The target is the DRBM domain of ribonuclease 3 from *Campylobacter fetus* subsp. *fetus*.

Target sequence: DYKTTLQEITQARFGVTPRYELVSSSGPDHKKSFEMAVFLNDKELARAIGNSKKEAEQSAAWKVLQGMNI

Starting minibinder sequence: MEKIYLSFREFVEKALELVLSGEIPASEIYKDYAKARRKIIENGGKDSEVEIVDPKTGKVYVVKVSLKIARRSEEFFKNLAEADKNAQ

Computed backbone of the complex, before any changes:
Amino acid sequence: DYKTTLQEITQARFGVTPRYELVSSSGPDHKKSFEMAVFLNDKELARAIGNSKKEAEQSAAWKVLQGMNI
Amino acid sequence: MEKIYLSFREFVEKALELVLSGEIPASEIYKDYAKARRKIIENGGKDSEVEIVDPKTGKVYVVKVSLKIARRSEEFFKNLAEADKNAQ
């Protein structure tokens, strides 16, 4: 679970908790795509698109972890 | 001045710490990784280095990067720098 892993690392290393915000959504109601952004403090670290808000959040967290080479 | 060599993970964590505390802009780190990437290409794939200076202590932190690592880190800090502009 990338969101949980990111939270553990950022709390341990930086004393902060990731925050997720909806950036956009598109498509018909039964086939929506969601773009979510992840923040540490007020700094956006990554964005991702998913078929649900949760999926987009997991993908955004994964991108941060990949950038940190964890 | 003494240079402190860090592993890639240690360097990224230190760099992000300085960015999150407001000590160094992400755009500066992005440009340093982009410069390192170009230097690797120009020098036939030989690893290069990225440096950051902690302005509070004056310590210089250094990491050795390959092309793949430089490109990945460049993208990460580029996105962070662009997001900072949008947040202002």
């Amino acid at each position: 679970d990338y969101k949980t892993t990111l939270q553990e690392i950022t709390q341990a290393r930086f004393g902060v908790t990731p925050r997720y915000e909806l950036v956009s959504s598109s498509g018909p109601d039964h086939k929506k795509s969601f773009e979510m952004a992840v923040f540490l403090n007020d700094k956006e670290l990554a964005r991702a698109i998913g078929n649900s808000k949760k999926e987009a959040e997991q993908s955004a967290a994964w991108k941060v972890l990949q950038g940190m080479n964890i | 001045m003494e240079k402190i060599y860090l592993s890639f993970r240690e360097f990224v964590e230190k760099a992000l710490e300085l960015v999150l505390s407001g000590e160094i802009p992400a755009s500066e780190i992005y440009k340093d990784y982009a410069k390192a990437r170009r230097k690797i290409i120009e020098n036939g794939g030989k690893d290069s280095e990225v440096e950051i200076v902690d302005p509070k202590t004056g310590k210089v932190y250094v990491v050795k990067v390959s092309l793949k690592i430089a490109r990945r880190s460049e993208e990460f800090f580029k996105n962070l720098a662009e997001a900072d502009k949008n947040a202002q």

All structures and binding changes described here are computational predictions, not measurements.

## Variant 1: D84Y

Introduced into the binder, D84Y gives a predicted affinity below that of the starting design, which serves as the first baseline. The substitution replaces a short acidic side chain in helix 3 with a large aromatic one. Neither design can be placed reliably on the target, so no particular contact explains the decline.

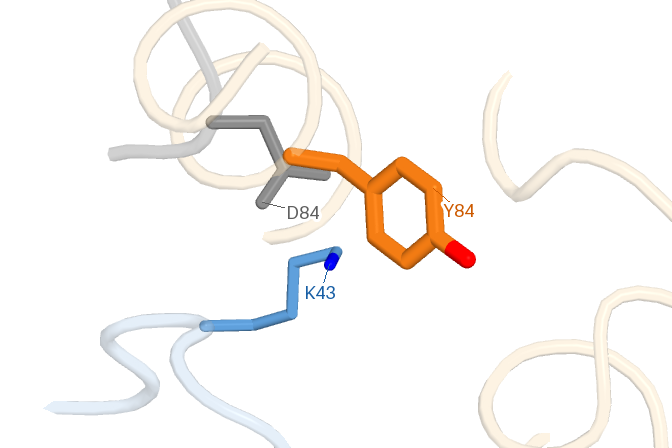
D84Y near target K43, with the old side chain in gray, the new one in orange and target residues in blue. Each close-up shows one of several predicted models, with close polar atoms joined by dashes; the discussion ignores those that don't recur across predictions.

## Variant 2: R9W

With R9W, the binder is predicted to bind more weakly than the baseline. Helix 1 gives up a flexible, positively charged side chain for a rigid indole. Either the lost charge or the added bulk could matter, but the binding geometry is uncertain before and after.

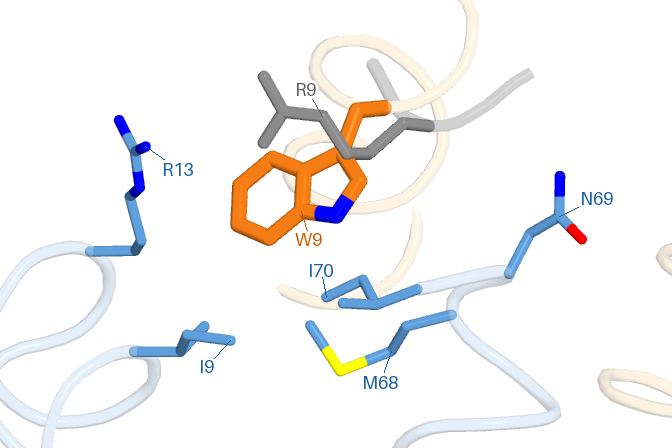
R9W with target I9, R13, M68, N69 and I70.

## Variant 3: D84H

The computed consequence of D84H is weakened binding. Histidine is smaller than tyrosine, yet it too replaces a negative charge with a ring. The shared outcome suggests that the aspartate is useful, although there is still no dependable model of its contacts.

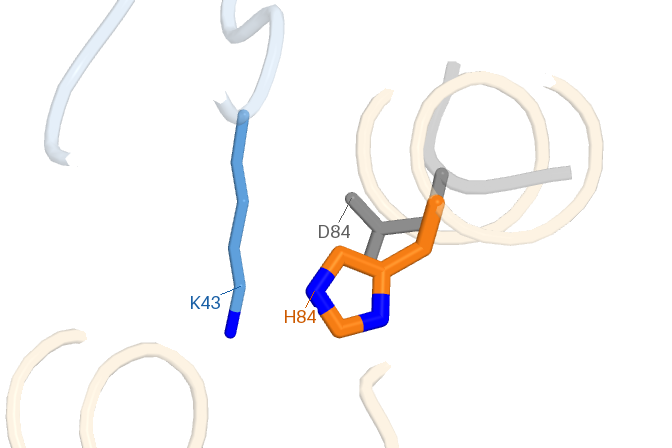
D84H beside target K43.

## Variant 4: F76Y

Introduced into helix 3, F76Y compromises the predicted affinity. Tyrosine retains the aromatic ring and adds only a hydroxyl, a group that is costly to bury without a hydrogen-bond partner. Whether that cost applies here is unclear, since neither complex is well defined.

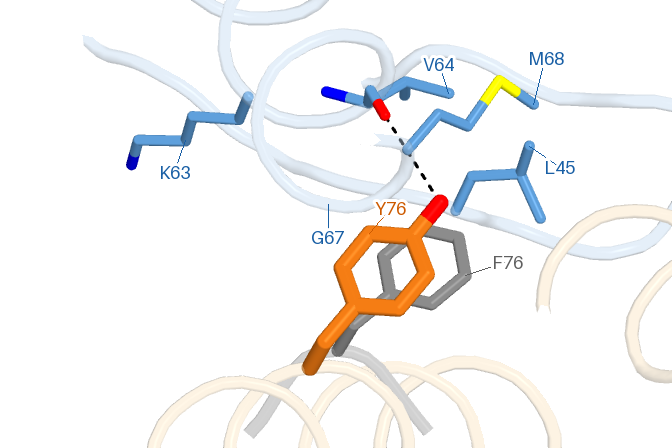
F76Y among target L45, K63, V64, G67 and M68.

## Variant 5: D84W

The binder carrying D84W is expected to bind less strongly than the baseline. Its placement on the target remains unresolved. Tyrosine, histidine and tryptophan have now all fared worse than aspartate, which points to a preference at position 84 for negative charge, small size or both.

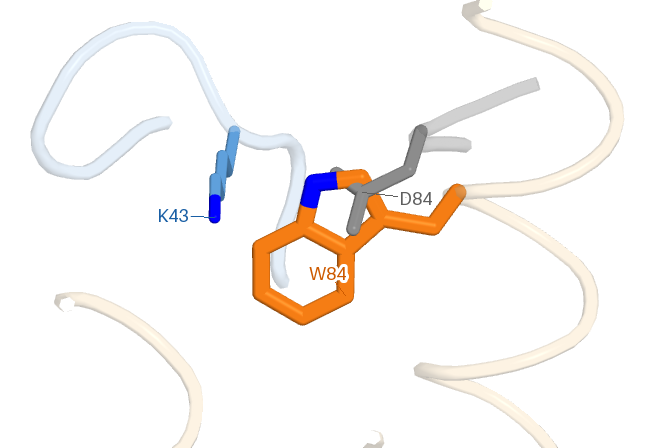
D84W next to target K43.

## Variant 6: R9I

R9I results in weaker modelled binding, again without trustworthy contacts to compare. Isoleucine is much smaller than tryptophan, so excess bulk is unlikely to account for both outcomes at this position. A more plausible common cause is the removal of arginine's long, charged side chain.

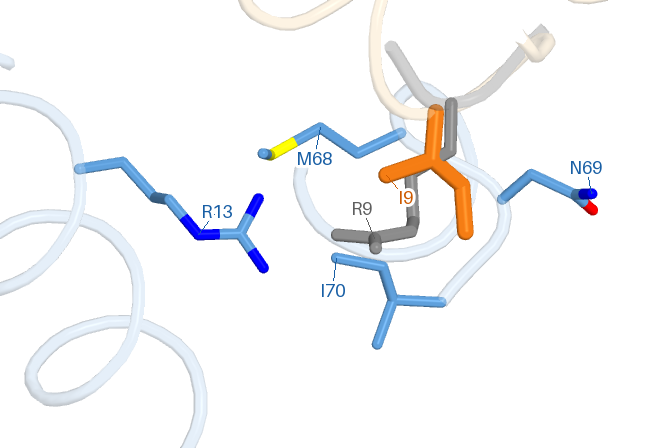
R9I with target R13, M68, N69 and I70.

## Variant 7: F76Q

Placed in the binder, F76Q lowers the predicted affinity. A flexible polar amide takes the place of the phenyl ring, and the docking stays uncertain. Taken with F76Y, the result suggests that position 76 tolerates added polarity poorly.

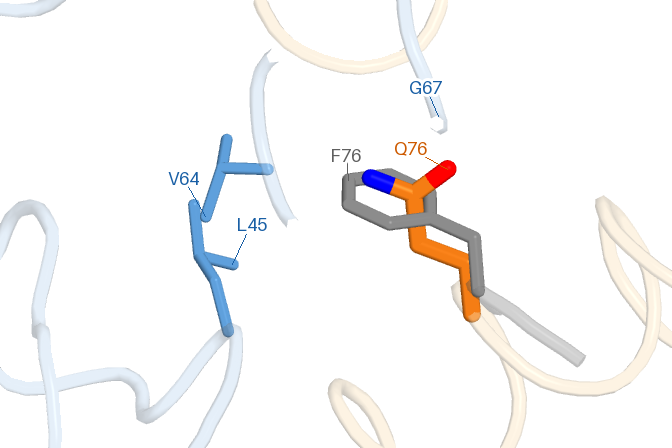
F76Q near target L45, V64 and G67.

## Variant 8: L80F

The L80F variant is computed to bind more weakly than the baseline. This helix 3 position stays hydrophobic but becomes larger and aromatic. More nonpolar surface is apparently not sufficient here, though no reliable arrangement of the two chains is available to show why.

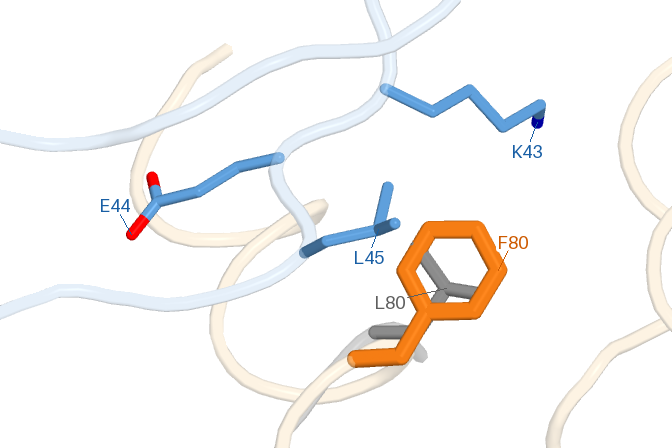
L80F alongside target K43, E44 and L45.

## Variant 9: L67E

The predicted consequence of L67E is essentially preserved binding. Exchanging a hydrophobic side chain for an acidic one is a substantial chemical change, but it leaves the binder's position on the target undetermined. The substitution is not kept, and the starting design remains the baseline.

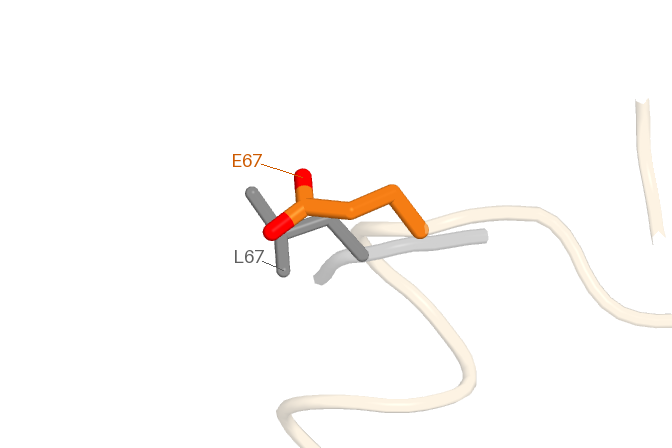
L67E, with no target residue near enough to be drawn.

## Variant 10: F76S

Introduced into the binder, F76S gives a reduced computed affinity. Serine removes the ring and leaves a small polar group. Contacts cannot be assigned to either design, but the outcome agrees with those of tyrosine and glutamine in favoring the nonpolar phenylalanine.

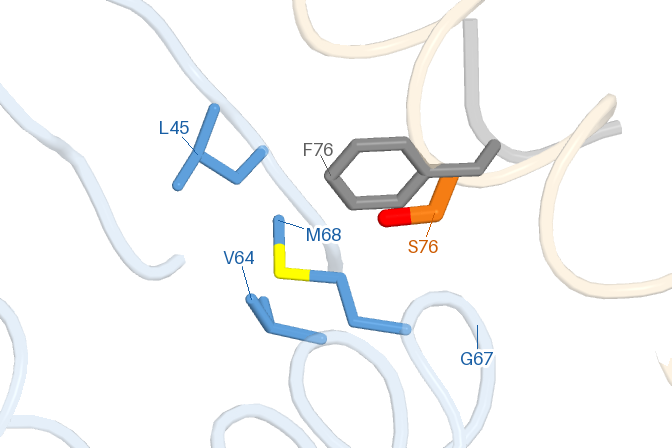
F76S with target L45, V64, G67 and M68.

## Variant 11: L80I

With L80I, the binder is predicted to bind far more strongly than the baseline. Whereas the leucine design has no well-defined binding mode, this variant adopts one, with I80 resting against target L45, a hydrophobic strand residue.

Leucine and isoleucine are isomers, so the gain presumably comes from shape. Isoleucine branches closer to the backbone and may present a surface to target L45 that neither leucine nor the larger phenylalanine provides. The variant becomes the baseline.

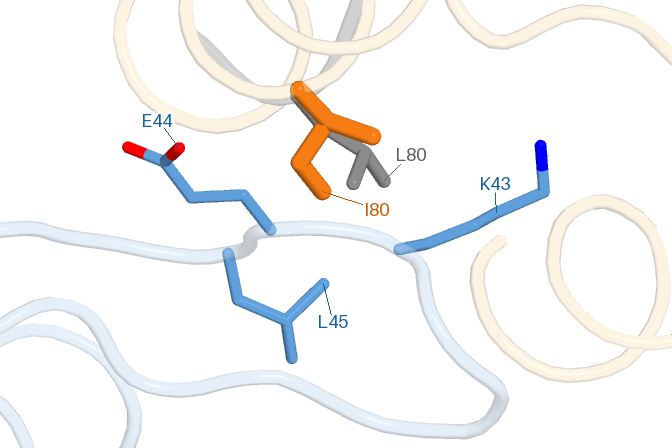
L80I beside target K43, E44 and L45.

## Variant 12: N79H

The modelled consequence of N79H is strengthened binding. The original asparagine, adjacent to I80 in helix 3, makes no persistent contact with the target. Histidine forms a hydrogen bond to target E44 and lies along the strand formed by E44, L45, A46 and R47.

An imidazole combines a flat packing face with polar nitrogens, which probably suits this mixture of charged and hydrophobic residues. N79H joins L80I in the baseline.

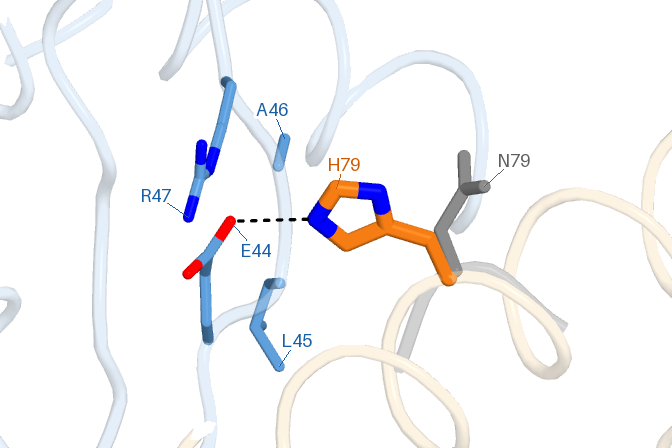
N79H along target E44, L45, A46 and R47.

## Variant 13: F76Y

Introduced into the updated baseline, F76Y severely compromises the predicted affinity. Phenylalanine sits against V64 and G67 in a target helix, whereas the tyrosine variant docks differently, with its ring meeting target Y2 and W62. Valine and glycine plausibly offer a shallow nonpolar surface that accommodates a phenyl ring but not an added hydroxyl. F76 is retained.

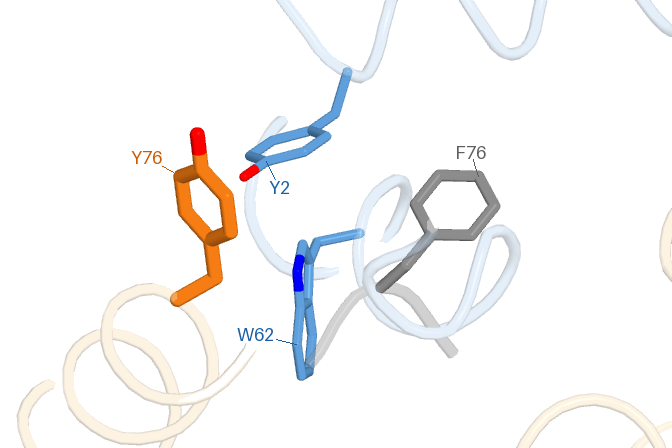
F76Y with target Y2 and W62, the previous binder superimposed on the new pose.

## Variant 14: R9L

The R9L binder is expected to bind far more weakly than the baseline. Leucine still touches target I70, as arginine does, but contacts change in helix 3. Binder F76 loses target V64, and H79 no longer packs against target E44 and R47, while binder R72 gains a contact with target Q66.

Since tryptophan and isoleucine are also unfavorable, arginine may help to seat the whole binder in a way that hydrophobic replacements cannot. R9 stays.

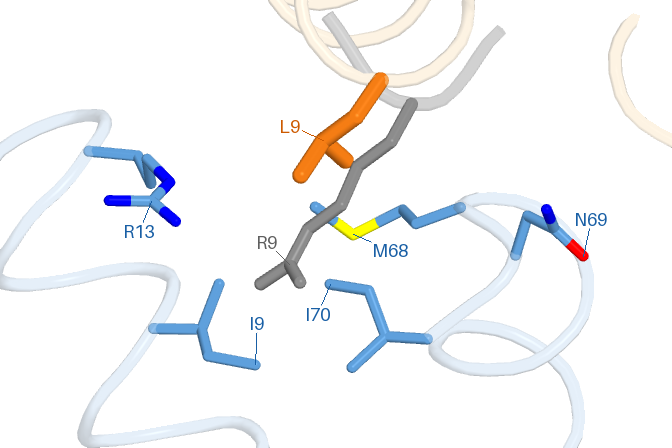
R9L among target I9, R13, M68, N69 and I70.

## Variant 15: E17I

E17I leads to greatly weakened binding in the prediction. Both glutamate and isoleucine at this helix 1 position lie against target F14, so the contacts do not explain the loss. Although isoleucine might seem the more natural partner for an aromatic ring, glutamate's charge, reach or greater tendency to form a helix may count for more. The baseline is unchanged.

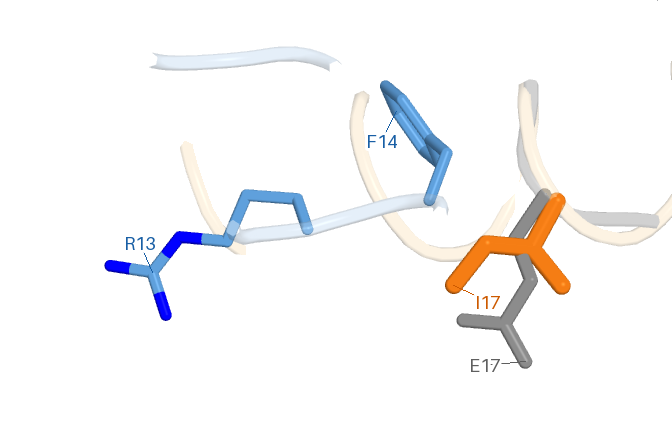
E17I near target R13 and F14.

## Variant 16: F76L

Placed in the binder, F76L sharply reduces the computed affinity. Phenylalanine's contacts with target V64 and G67 disappear, and leucine finds no lasting partner. The binder also shifts, losing the packing of R9 against target I70, the hydrogen bond from R72 to target N69 and the packing of H79 against target E44.

Hydrophobicity alone therefore appears insufficient at position 76. The length and flat face of the ring probably support the surrounding interface, and F76 is kept.

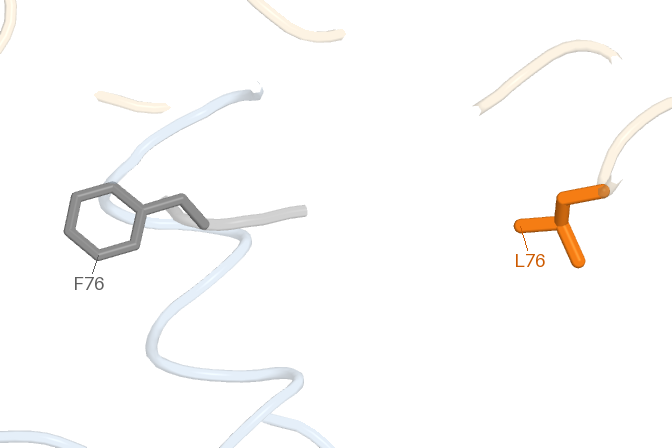
F76L, with the previous binder overlaid on the new pose and no target residue close enough to show.

## Variant 17: I69E

With I69E, the binder is predicted to bind more strongly than the baseline. Neither side chain at this helix 3 position consistently touches the target, and the only contact change is that binder V12 parts from target M68, which does not account for the gain. An indirect effect on the binder's conformation or charge distribution is possible. I69E is carried forward with N79H and L80I.

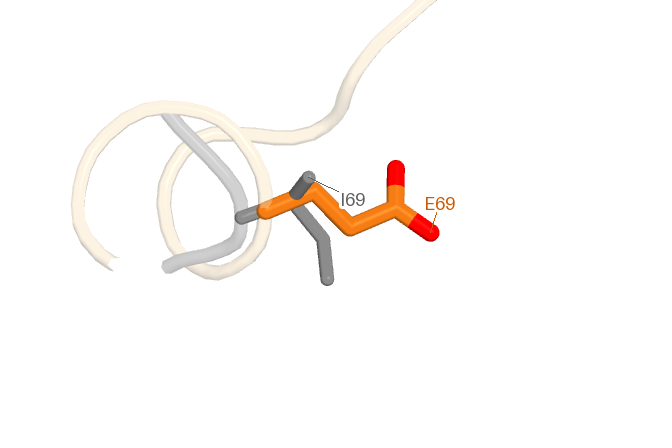
I69E, with no target residue within drawing distance.

## Variant 18: E10D

The computed consequence of E10D is roughly preserved binding. The substitution shortens a helix 1 side chain by one methylene while keeping its charge, and neither residue engages the target steadily. Nearby, binder E13 gains a contact with target F14 without evident benefit. The baseline keeps E10.

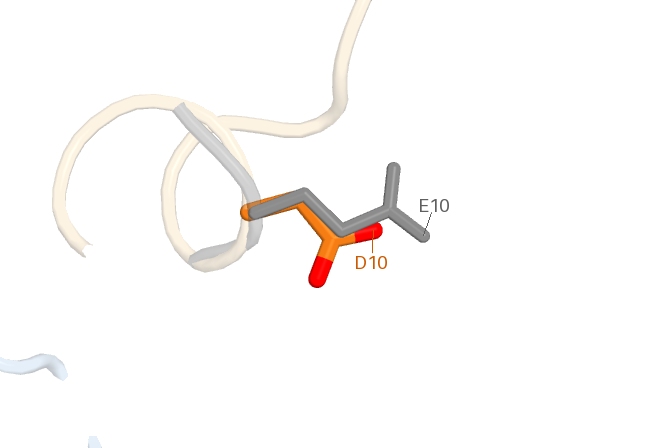
E10D, with no target residue close enough to appear.

## Variant 19: F76S

Introduced into the current baseline, F76S gives a much lower predicted affinity. Phenylalanine here bridges L45 on the target strand and V64 and G67 on the target helix. With serine, the binder takes up a different orientation in which residue 76 only grazes target Y2. Serine is presumably too small and polar to span the hydrophobic patch, and the substitution is discarded.

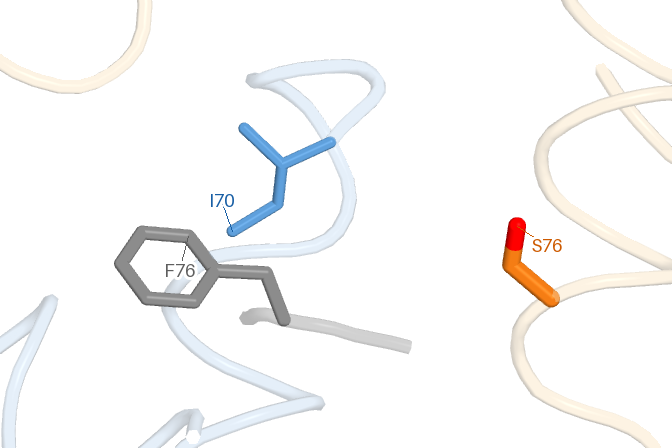
F76S with target I70, the previous binder superimposed on the new pose.

## The final design and the target's preferences

The best design is variant 17, which combines L80I, N79H and I69E. It has a well-defined modelled interface and is predicted to bind far more strongly than the starting design.

Final sequence: MEKIYLSFREFVEKALELVLSGEIPASEIYKDYAKARRKIIENGGKDSEVEIVDPKTGKVYVVKVSLKEARRSEEFFKHIAEADKNAQ

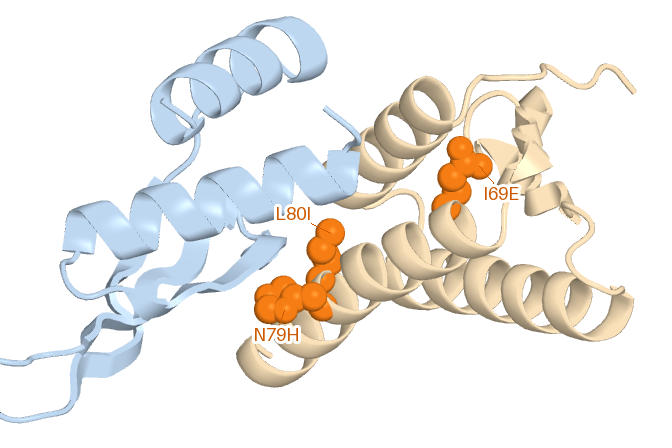
The final complex, with the target in pale blue, the binder in pale orange and the side chains of I69E, N79H and L80I as orange spheres.

The predictions favor a binder whose helix 3 closely fits the hydrophobic surface formed by target L45, V64 and G67. This calls for phenylalanine at position 76 and the β-branched isoleucine at position 80. Histidine at 79 extends the interface along the target strand and hydrogen-bonds to target E44, which binder A83 also touches. At the edge, binder D84 forms a salt bridge with target K43, a possible reason why aspartate is preferred, although its replacements precede any reliable binding mode. Binder R72 adds a hydrogen bond to target N69.

Helix 1 supplies the rest of the interface. Binder F8 and R9 meet the target's terminal loop at N69, with R9 also reaching I70, and binder E13 pairs with target R13 in a salt bridge. Binder L16, E17 and L20 gather around target F14, with L16 also contacting target M68 and L20 contacting target L40 and K43. Of these binder positions, only 9 and 17 are probed by substitution, and both favor their long, charged side chains. Away from the contacts, glutamate is preferred to isoleucine at binder position 69.

The predictions disfavor polar or smaller replacements for F76, leucine or phenylalanine at 80, aromatic rings at 84, and hydrophobic replacements for R9 or E17. On this target, they reward precisely shaped nonpolar side chains at the center of the interface, with the charged residues around them preserved.